# Case Study: A Nanobody Against an Antibiotic Biosynthesis Monooxygenase

The target is an antibiotic biosynthesis monooxygenase from Bacillales, possibly one domain of a longer protein.

Target sequence: MHIIHAHIHVKEEKRDAFLEEVKPLITGSQAEEGNITYRLYEDTEAPNQFVMLEEWVDQKAIDIHNETEHFKNFGKKAKDYFKQAPEVKVFAVTEQ

Starting nanobody, numbered sequentially along the chain: QVQLVETGGGLVQAGGSLRLSCAASGSTISTYEMGWFRQAPGKEREFVATIGGSGTFTYYADSVKGRFTISRDNGKNMVYLQMHSLKPEDTAIYYCAAALRAWWLDPDSFQYWGQGTQVTVSS

Modelled complex:
Amino acid sequence: MHIIHAHIHVKEEKRDAFLEEVKPLITGSQAEEGNITYRLYEDTEAPNQFVMLEEWVDQKAIDIHNETEHFKNFGKKAKDYFKQAPEVKVFAVTEQ
Amino acid sequence: QVQLVETGGGLVQAGGSLRLSCAASGSTISTYEMGWFRQAPGKEREFVATIGGSGTFTYYADSVKGRFTISRDNGKNMVYLQMHSLKPEDTAIYYCAAALRAWWLDPDSFQYWGQGTQVTVSS
């Protein structure tokens, strides 16, 4: 299993557009066969600082996800929404 | 931490071929999207090719499609760029790069970089 934390910093003036455009990404990602979890969280003490928490069965599932239309469509506009490139951490794990 | 070292650059005549190699160390690269970028004198660093962590999906800049092939060997922690039909405009320093996720094909999506290898194509 692979866990991904993608830390996203959204421009204040782009918050509403980001939250609208991220919905197809979330819904499409949750429908992928290899997806276990795909959820967006916001820091309760730092507005517009988000993490996408993702859980995938393996690396191939992640590679497939990165090629989906819902991921690519979001990516085309992501620079417009983000203050900076997302910080990404990936963990290869075994559940206890 | 990932360390990347490019090799295989050199001088070649137009129409010739080169194969660039990128050796990764410090971590296994199977979870990383890997890419090749290049920078010609006086120009910005530009996207050449990327390959997904499993090696299944590849993308190329329009200027190199059909001439360049990116590949990876995760068992050896290696990434390659096979270049054919080289043109003088391919002259640049070529960089290997790694990202856990490249949301876009610009250099700022990649966290780790090699020091580059020079490719010079004479007419």

Every structure and every verdict on binding below was computed, and none was measured.

## 1. L100->I and W104->V

Both mutations fell in CDR3 of the nanobody. L100 lay against the target's V88, K89 and V90. W104 covered a wider patch made of A78, K79, F82, A85 and P86. Each replacement was hydrophobic, but valine is much smaller than tryptophan.

L100->I with W104->V, nanobody against the monooxygenase: a predicted regression from the starting design, which therefore remained the best design so far. The model gave no reliable placement for either new side chain, so there were no new contacts to compare. The likeliest reason is size, since valine cannot cover the surface that tryptophan did.

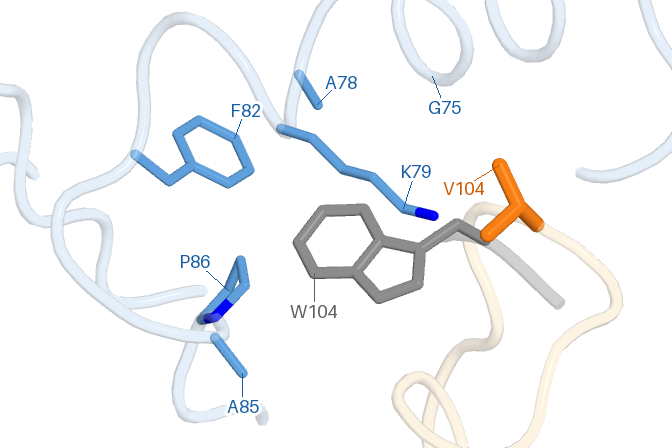
Close-up of W104->V, with the old side chain in gray, the new one in orange and target residues G75, A78, K79, F82, A85 and P86 in blue. Only one of the repeated predictions is pictured each time, with dashes for its possible hydrogen bonds; the description keeps to bonds found in a majority of the models.

## 2. G52->S and S54->T

This variant changed two neighboring positions in CDR2. G52 only grazed the target's D63. S54 hydrogen-bonded to D63 twice, once through its backbone and once through its side chain.

With G52->S and S54->T installed, the nanobody was predicted to be a superior binder, and it became the best design so far. S52 now hydrogen-bonded to D63 and rested against it. T54 kept both of its hydrogen bonds and also reached Q59 and K60. Elsewhere, W104 lost its contacts with F82 and A85. The gain probably came from small hydroxyl side chains suiting an acidic partner, though the two mutations were not separated.

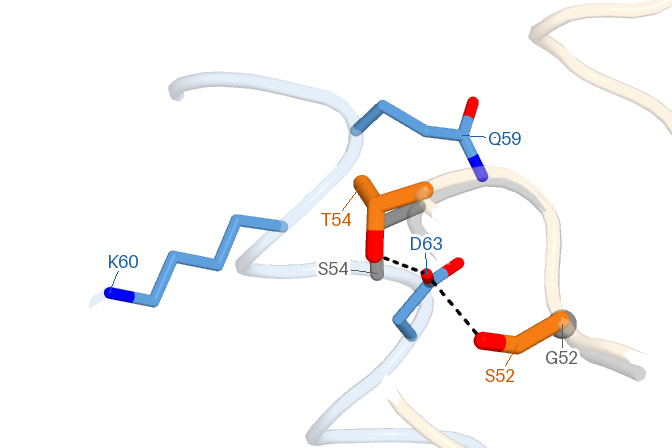
Close-up of G52->S and S54->T beside target residues Q59, K60 and D63.

## 3. R101->N and D106->V

Two charged CDR3 residues were replaced by uncharged ones. R101 formed a salt bridge with the target's E54 and lay against F71. D106 formed a salt bridge with K79.

Due to R101->N and D106->V, the interaction was predicted to be badly undermined, and the best design so far was retained. Neither new residue could be placed with confidence. One plausible cause is the valine, which cannot offer K79 a negative charge, but the pair was tested only together.

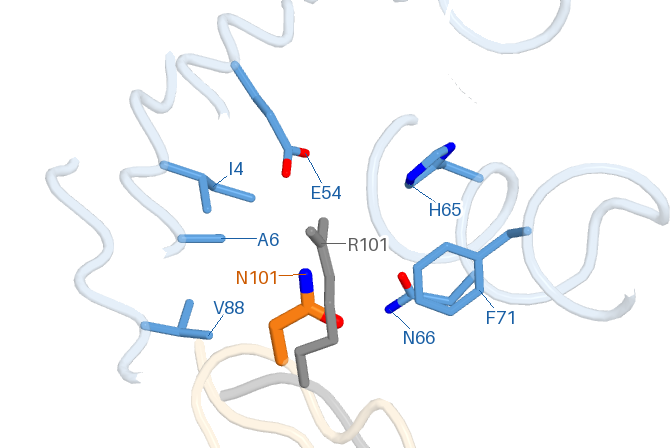
Close-up of R101->N near target residues I4, A6, E54, H65, N66, F71 and V88.

## 4. F57->I and R101->K

F57, in CDR2, sat against the target's D63, I64 and E67. R101, in CDR3, still held its salt bridge with E54 and its contact with F71. The first mutation exchanged an aromatic ring for a smaller aliphatic chain, while the second kept the positive charge.

For the F57->I, R101->K variant, binding was expected to be far weaker than that of the best design so far, which stayed in place. The modelled interface was too uncertain to yield contacts at either position. As lysine preserved the charge, the loss of the aromatic ring at position 57 may have mattered more.

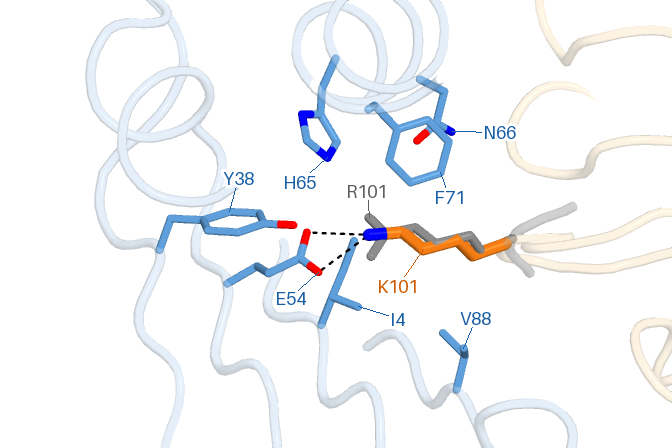
Close-up of R101->K near target residues I4, Y38, E54, H65, N66, F71 and V88.

## 5. S30->L and F57->R

S30, in CDR1, made only slight contact with the target's Q59. F57 again contributed its contacts with D63, I64 and E67. Here the serine became a larger hydrophobic residue, and the phenylalanine became a positively charged one.

The effect of S30->L and F57->R on target engagement was a predicted reduction relative to the best design so far, which was kept. L30 did gain a firmer contact with Q59. R57, however, touched only E67, with no salt bridge modelled, and S52 lost its hydrogen bond to D63. Arginine probably could not replace the hydrophobic contact that phenylalanine made with I64.

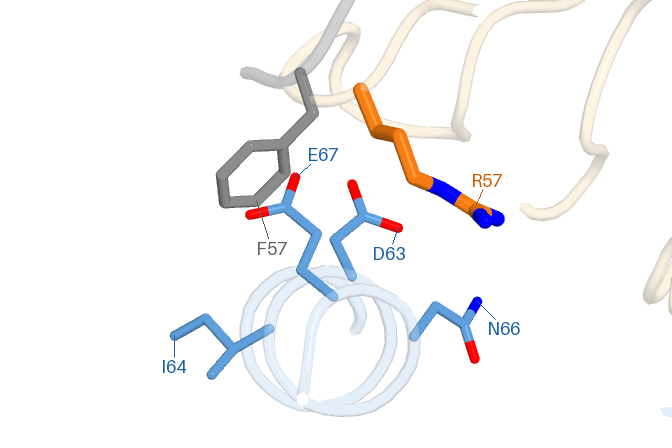
Close-up of F57->R near target residues D63, I64, N66 and E67.

## 6. S30->T and D108->L

S30 was as before, brushing Q59. D108, near the end of CDR3, formed a salt bridge with the target's K79, as D106 did. The first mutation was conservative, while the second removed a negative charge.

S30->T with D108->L, nanobody against the monooxygenase: no predicted change of note from the best design so far, which was not replaced. T30 still only brushed Q59, and L108 had no lasting contact with the target. The loss at position 108 may have been tolerated because D106 could still supply a negative charge to K79.

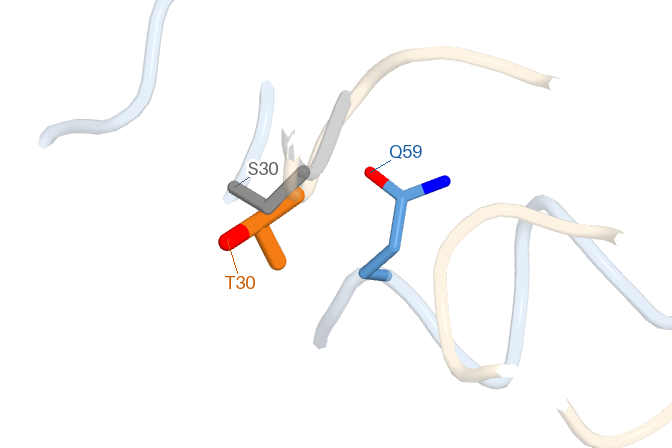
Close-up of S30->T beside target residue Q59.

## 7. G55->N, F57->M and L100->E

Three positions changed at once. G55, in CDR2, lightly touched the target's D63. F57 lay against D63, I64 and E67, and L100 against V88, K89 and V90. The most drastic mutation in chemical terms was L100->E, which put a charge in place of a hydrophobic side chain.

With G55->N, F57->M and L100->E installed, the nanobody was predicted to be a greatly inferior binder, and the best design so far stood. None of the three new residues had a dependable position in the model. A glutamate facing V88 and V90 is a likely contributor, but the other two mutations cannot be ruled out.

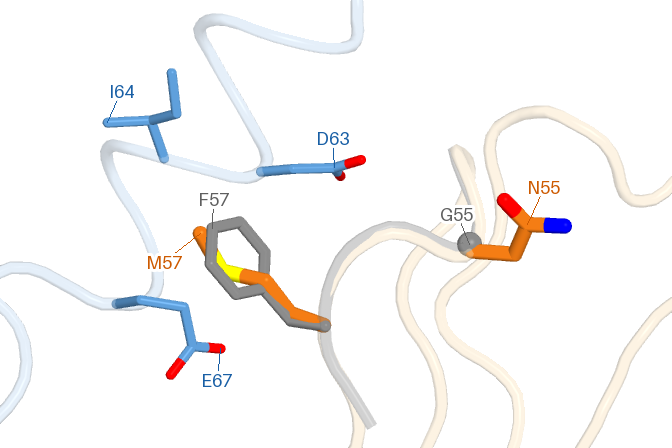
Close-up of G55->N and F57->M near target residues D63, I64 and E67.

## 8. S52->D, D106->N and D108->F

S52 hydrogen-bonded to the target's D63, while D106 and D108 both formed salt bridges with K79. This variant added a negative charge in CDR2 and removed two from CDR3.

Due to S52->D, D106->N and D108->F, the interaction was predicted to be undermined, and the best design so far was unchanged. The nanobody shifted on the target. D52 and F108 had no lasting contacts, and N106 touched A85 instead of pairing with K79. Charge offers a simple explanation: D52 would repel D63, and K79 lost both of its acidic partners.

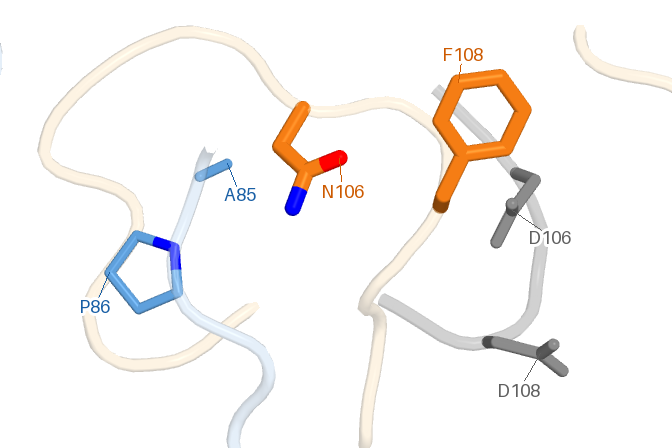
Close-up of D106->N and D108->F near target residues A85 and P86, with the old nanobody laid onto the new pose.

## 9. F57->Y and R101->K

Both positions kept their general character. Tyrosine retained the aromatic ring of F57, which had touched D63, I64 and E67, and added a hydroxyl group. Lysine retained the positive charge of R101, which had paired with E54 and touched F71.

For the F57->Y, R101->K variant, binding was expected to be weaker than that of the best design so far, which was carried on. K101 kept the salt bridge and the contact with F71, and added one with V88. Y57 still met D63 and E67 but lost I64. The more polar tyrosine may have been less suited to that hydrophobic neighbor.

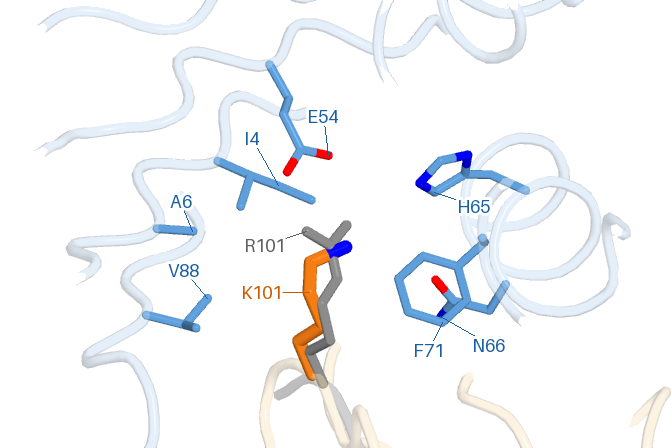
Close-up of R101->K near target residues I4, A6, E54, H65, N66, F71 and V88.

## 10. F57->Y and L100->I

F57 had the same three contacts as before, and L100 still lay against V88, K89 and V90. Leucine and isoleucine are equal in size and differ only in where the chain branches.

The effect of F57->Y and L100->I on target engagement was a predicted reduction relative to the best design so far, which was kept. I100 reproduced all three of leucine's contacts, while Y57 again lost I64. S52 also lost some contact with D63. The tyrosine is thus the likelier source of the loss, though its effect was not isolated.

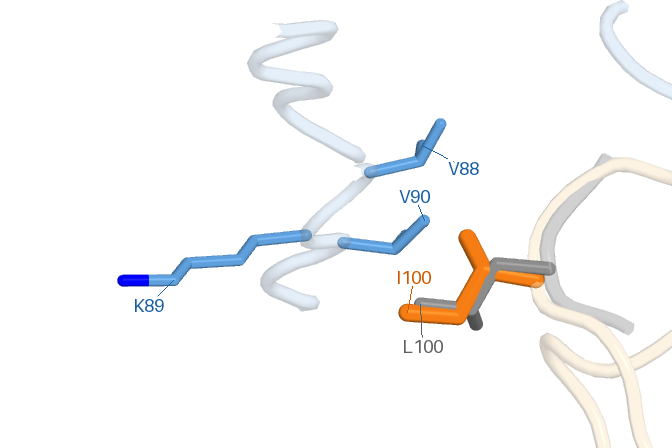
Close-up of L100->I beside target residues V88, K89 and V90.

## 11. E33->P and S52->G

E33, in CDR1, made marginal contact with the target's N66. S52 hydrogen-bonded to D63, and the mutation returned that position to the glycine of the starting design.

E33->P with S52->G, nanobody against the monooxygenase: a large predicted regression from the best design so far, which remained the reference. Neither residue could be located with confidence. Glycine has no side chain to hydrogen-bond with D63, yet the starting design also had glycine here, so the rigid proline may account for much of the damage.

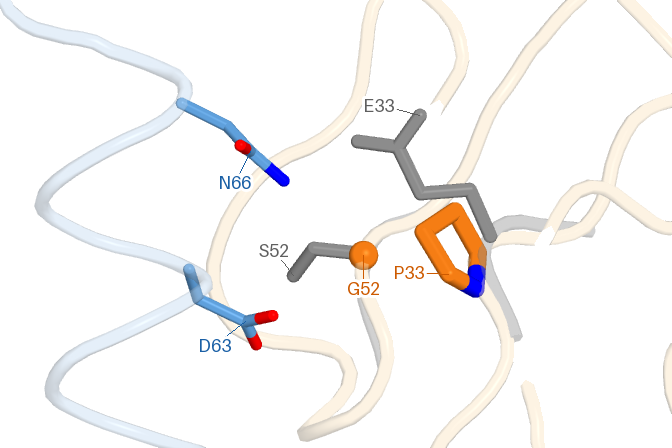
Close-up of E33->P and S52->G near target residues N66 and D63.

## 12. R101->F and W104->Q

R101 paired with E54 and touched F71. W104, in the best design so far, lay against K79. One mutation exchanged a charge for an aromatic ring, and the other exchanged an aromatic ring for a polar chain.

With R101->F and W104->Q installed, the nanobody was predicted to be a far inferior binder, and the best design so far was retained. The model did not settle on contacts for either replacement. Glutamine lacks tryptophan's large hydrophobic surface, a probable factor, although the loss of charge at position 101 may also have contributed.

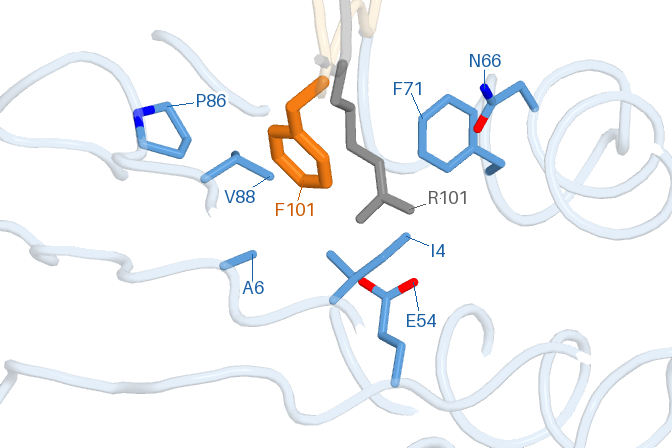
Close-up of R101->F near target residues I4, A6, E54, N66, F71, P86 and V88.

## 13. S30->N and G53->A

S30 brushed the target's Q59, and G53 made a backbone hydrogen bond to D63. Both mutations were small, one in CDR1 and the other in CDR2.

Due to S30->N and G53->A, the interaction was predicted to be reinforced, and this variant became the best design so far. N30 touched Q59 as lightly as serine had. A53 gave up the backbone hydrogen bond but rested against Q59, and R101 gained a contact with V88. Alanine's small added surface may have helped, but the contacts do not fully explain the gain.

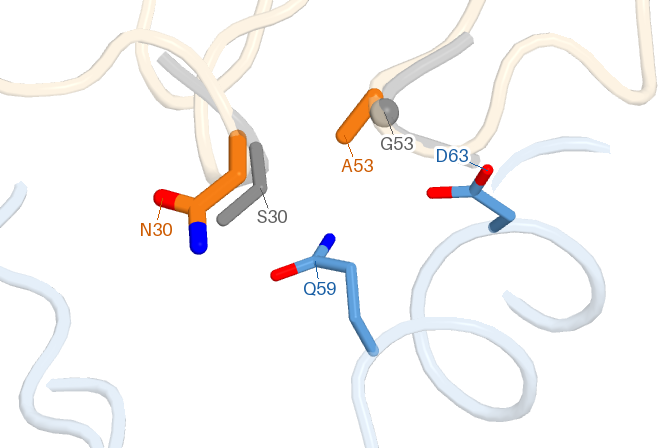
Close-up of S30->N and G53->A near target residues Q59 and D63.

## 14. Y59->R, R101->N and D106->E

Y59, in CDR2, hydrogen-bonded to the target's E67 and lay against it. R101 paired with E54 and touched F71 and V88, while D106 paired with K79. The mutations placed a positive charge at 59, removed one at 101 and lengthened the acid at 106.

For the Y59->R, R101->N, D106->E variant, binding was expected to be stronger than that of the best design so far, whose place it took. R59 formed a salt bridge with E67 and hydrogen-bonded to the backbone of N66. N101 gave up E54 but hydrogen-bonded to N66 and kept V88. E106 preserved the salt bridge with K79, while W103 gained contacts with L25 and F82. Opposite charges at 59 and 106 suit the target, but no single mutation can claim the gain.

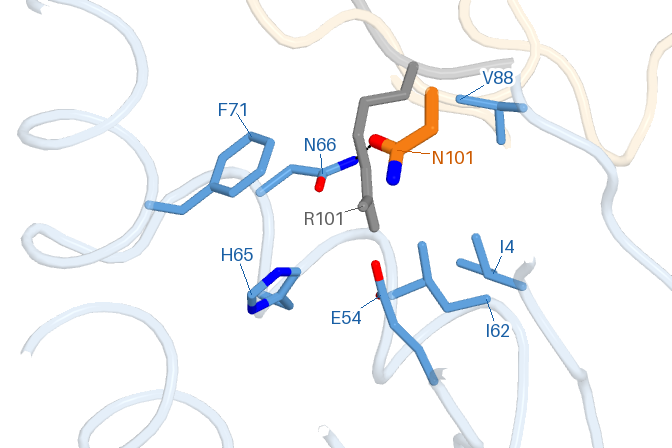
Close-up of R101->N near target residues I4, E54, I62, H65, N66, F71 and V88.

## 15. T31->M and W103->I

T31, in CDR1, lightly touched the target's H2 and Q59. W103, in CDR3, met A6, L25, F71, F74, F82 and P86. Both replacements were hydrophobic, but isoleucine is far smaller than tryptophan.

The effect of T31->M and W103->I on target engagement was a large predicted reduction relative to the best design so far, which was kept. M31 gained firmer contacts with H2, Q59 and V90, but I103 retained only F71. The nanobody shifted, and R59 lost its contacts with E67 and N66. The smaller side chain at 103 probably left much of the hydrophobic patch uncovered.

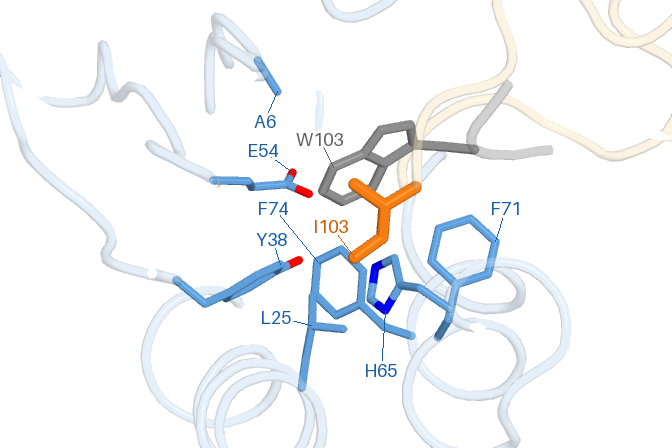
Close-up of W103->I near target residues A6, L25, Y38, E54, H65, F71 and F74.

## 16. N101->S and E106->R

N101 hydrogen-bonded to the target's N66 and touched V88. E106 formed a salt bridge with K79. The first mutation shortened a polar side chain, and the second reversed a charge.

N101->S with E106->R, nanobody against the monooxygenase: a large predicted regression from the best design so far, which kept its place. S101 still touched V88 but lost the hydrogen bond to N66. R106 remained beside K79, now with a like charge. That repulsion is the most probable reason, with the lost hydrogen bond a possible contributor.

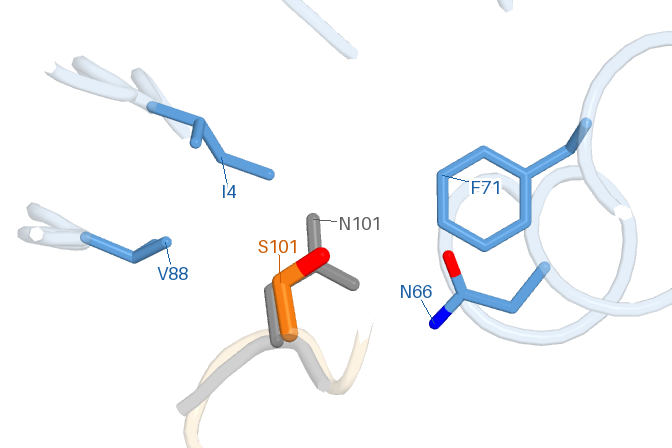
Close-up of N101->S near target residues I4, N66, F71 and V88.

## The overall best design

The best design overall was the variant of section 14, which combined G52->S, S54->T, S30->N, G53->A, Y59->R, R101->N and D106->E. It was predicted to bind far better than the starting nanobody.

Final nanobody sequence: QVQLVETGGGLVQAGGSLRLSCAASGSTINTYEMGWFRQAPGKEREFVATISATGTFTRYADSVKGRFTISRDNGKNMVYLQMHSLKPEDTAIYYCAAALNAWWLEPDSFQYWGQGTQVTVSS

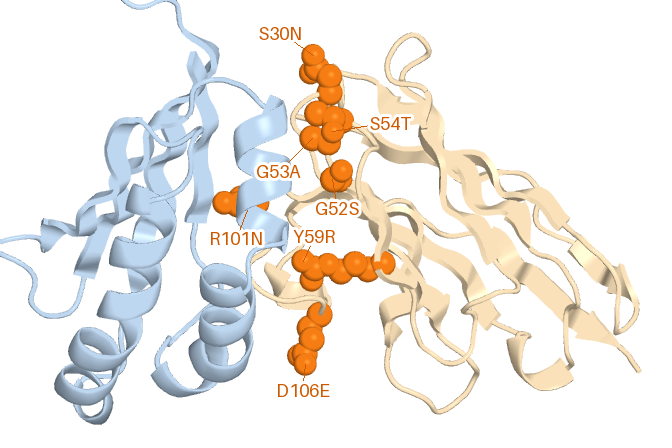
The whole final complex, with the target in pale blue, the nanobody in pale orange and the side chains that differ from the start as orange spheres.

## What this target wants from a binder

The predictions favor a CDR3 that covers the target's hydrophobic patch with large aromatic side chains. Tryptophan was the best residue seen at 103 and 104, and every smaller or more polar substitute there came in a losing variant. Position 100 calls for an aliphatic residue against V88 and V90. Leucine served well, isoleucine made the same contacts, and glutamate appeared only in a variant that fared far worse.

In CDR2, phenylalanine is favored at 57, where isoleucine, methionine, arginine and tyrosine all lost, though always alongside other mutations. Small hydroxyl residues at 52 and 54 suit D63, and arginine at 59 suits E67.

Position 106 should carry an acid to face K79, as valine, asparagine and arginine all appeared in losing variants. Position 108 seems more forgiving while 106 remains acidic. Position 101 depends on its surroundings: asparagine lost beside valine at 106 but was part of the best design beside glutamate. Position 30 tolerated small polar residues.

What the predictions advise against is placing like charges together, such as an acid near D63 or a base near K79, and shrinking the aromatic residues that cover the hydrophobic patch.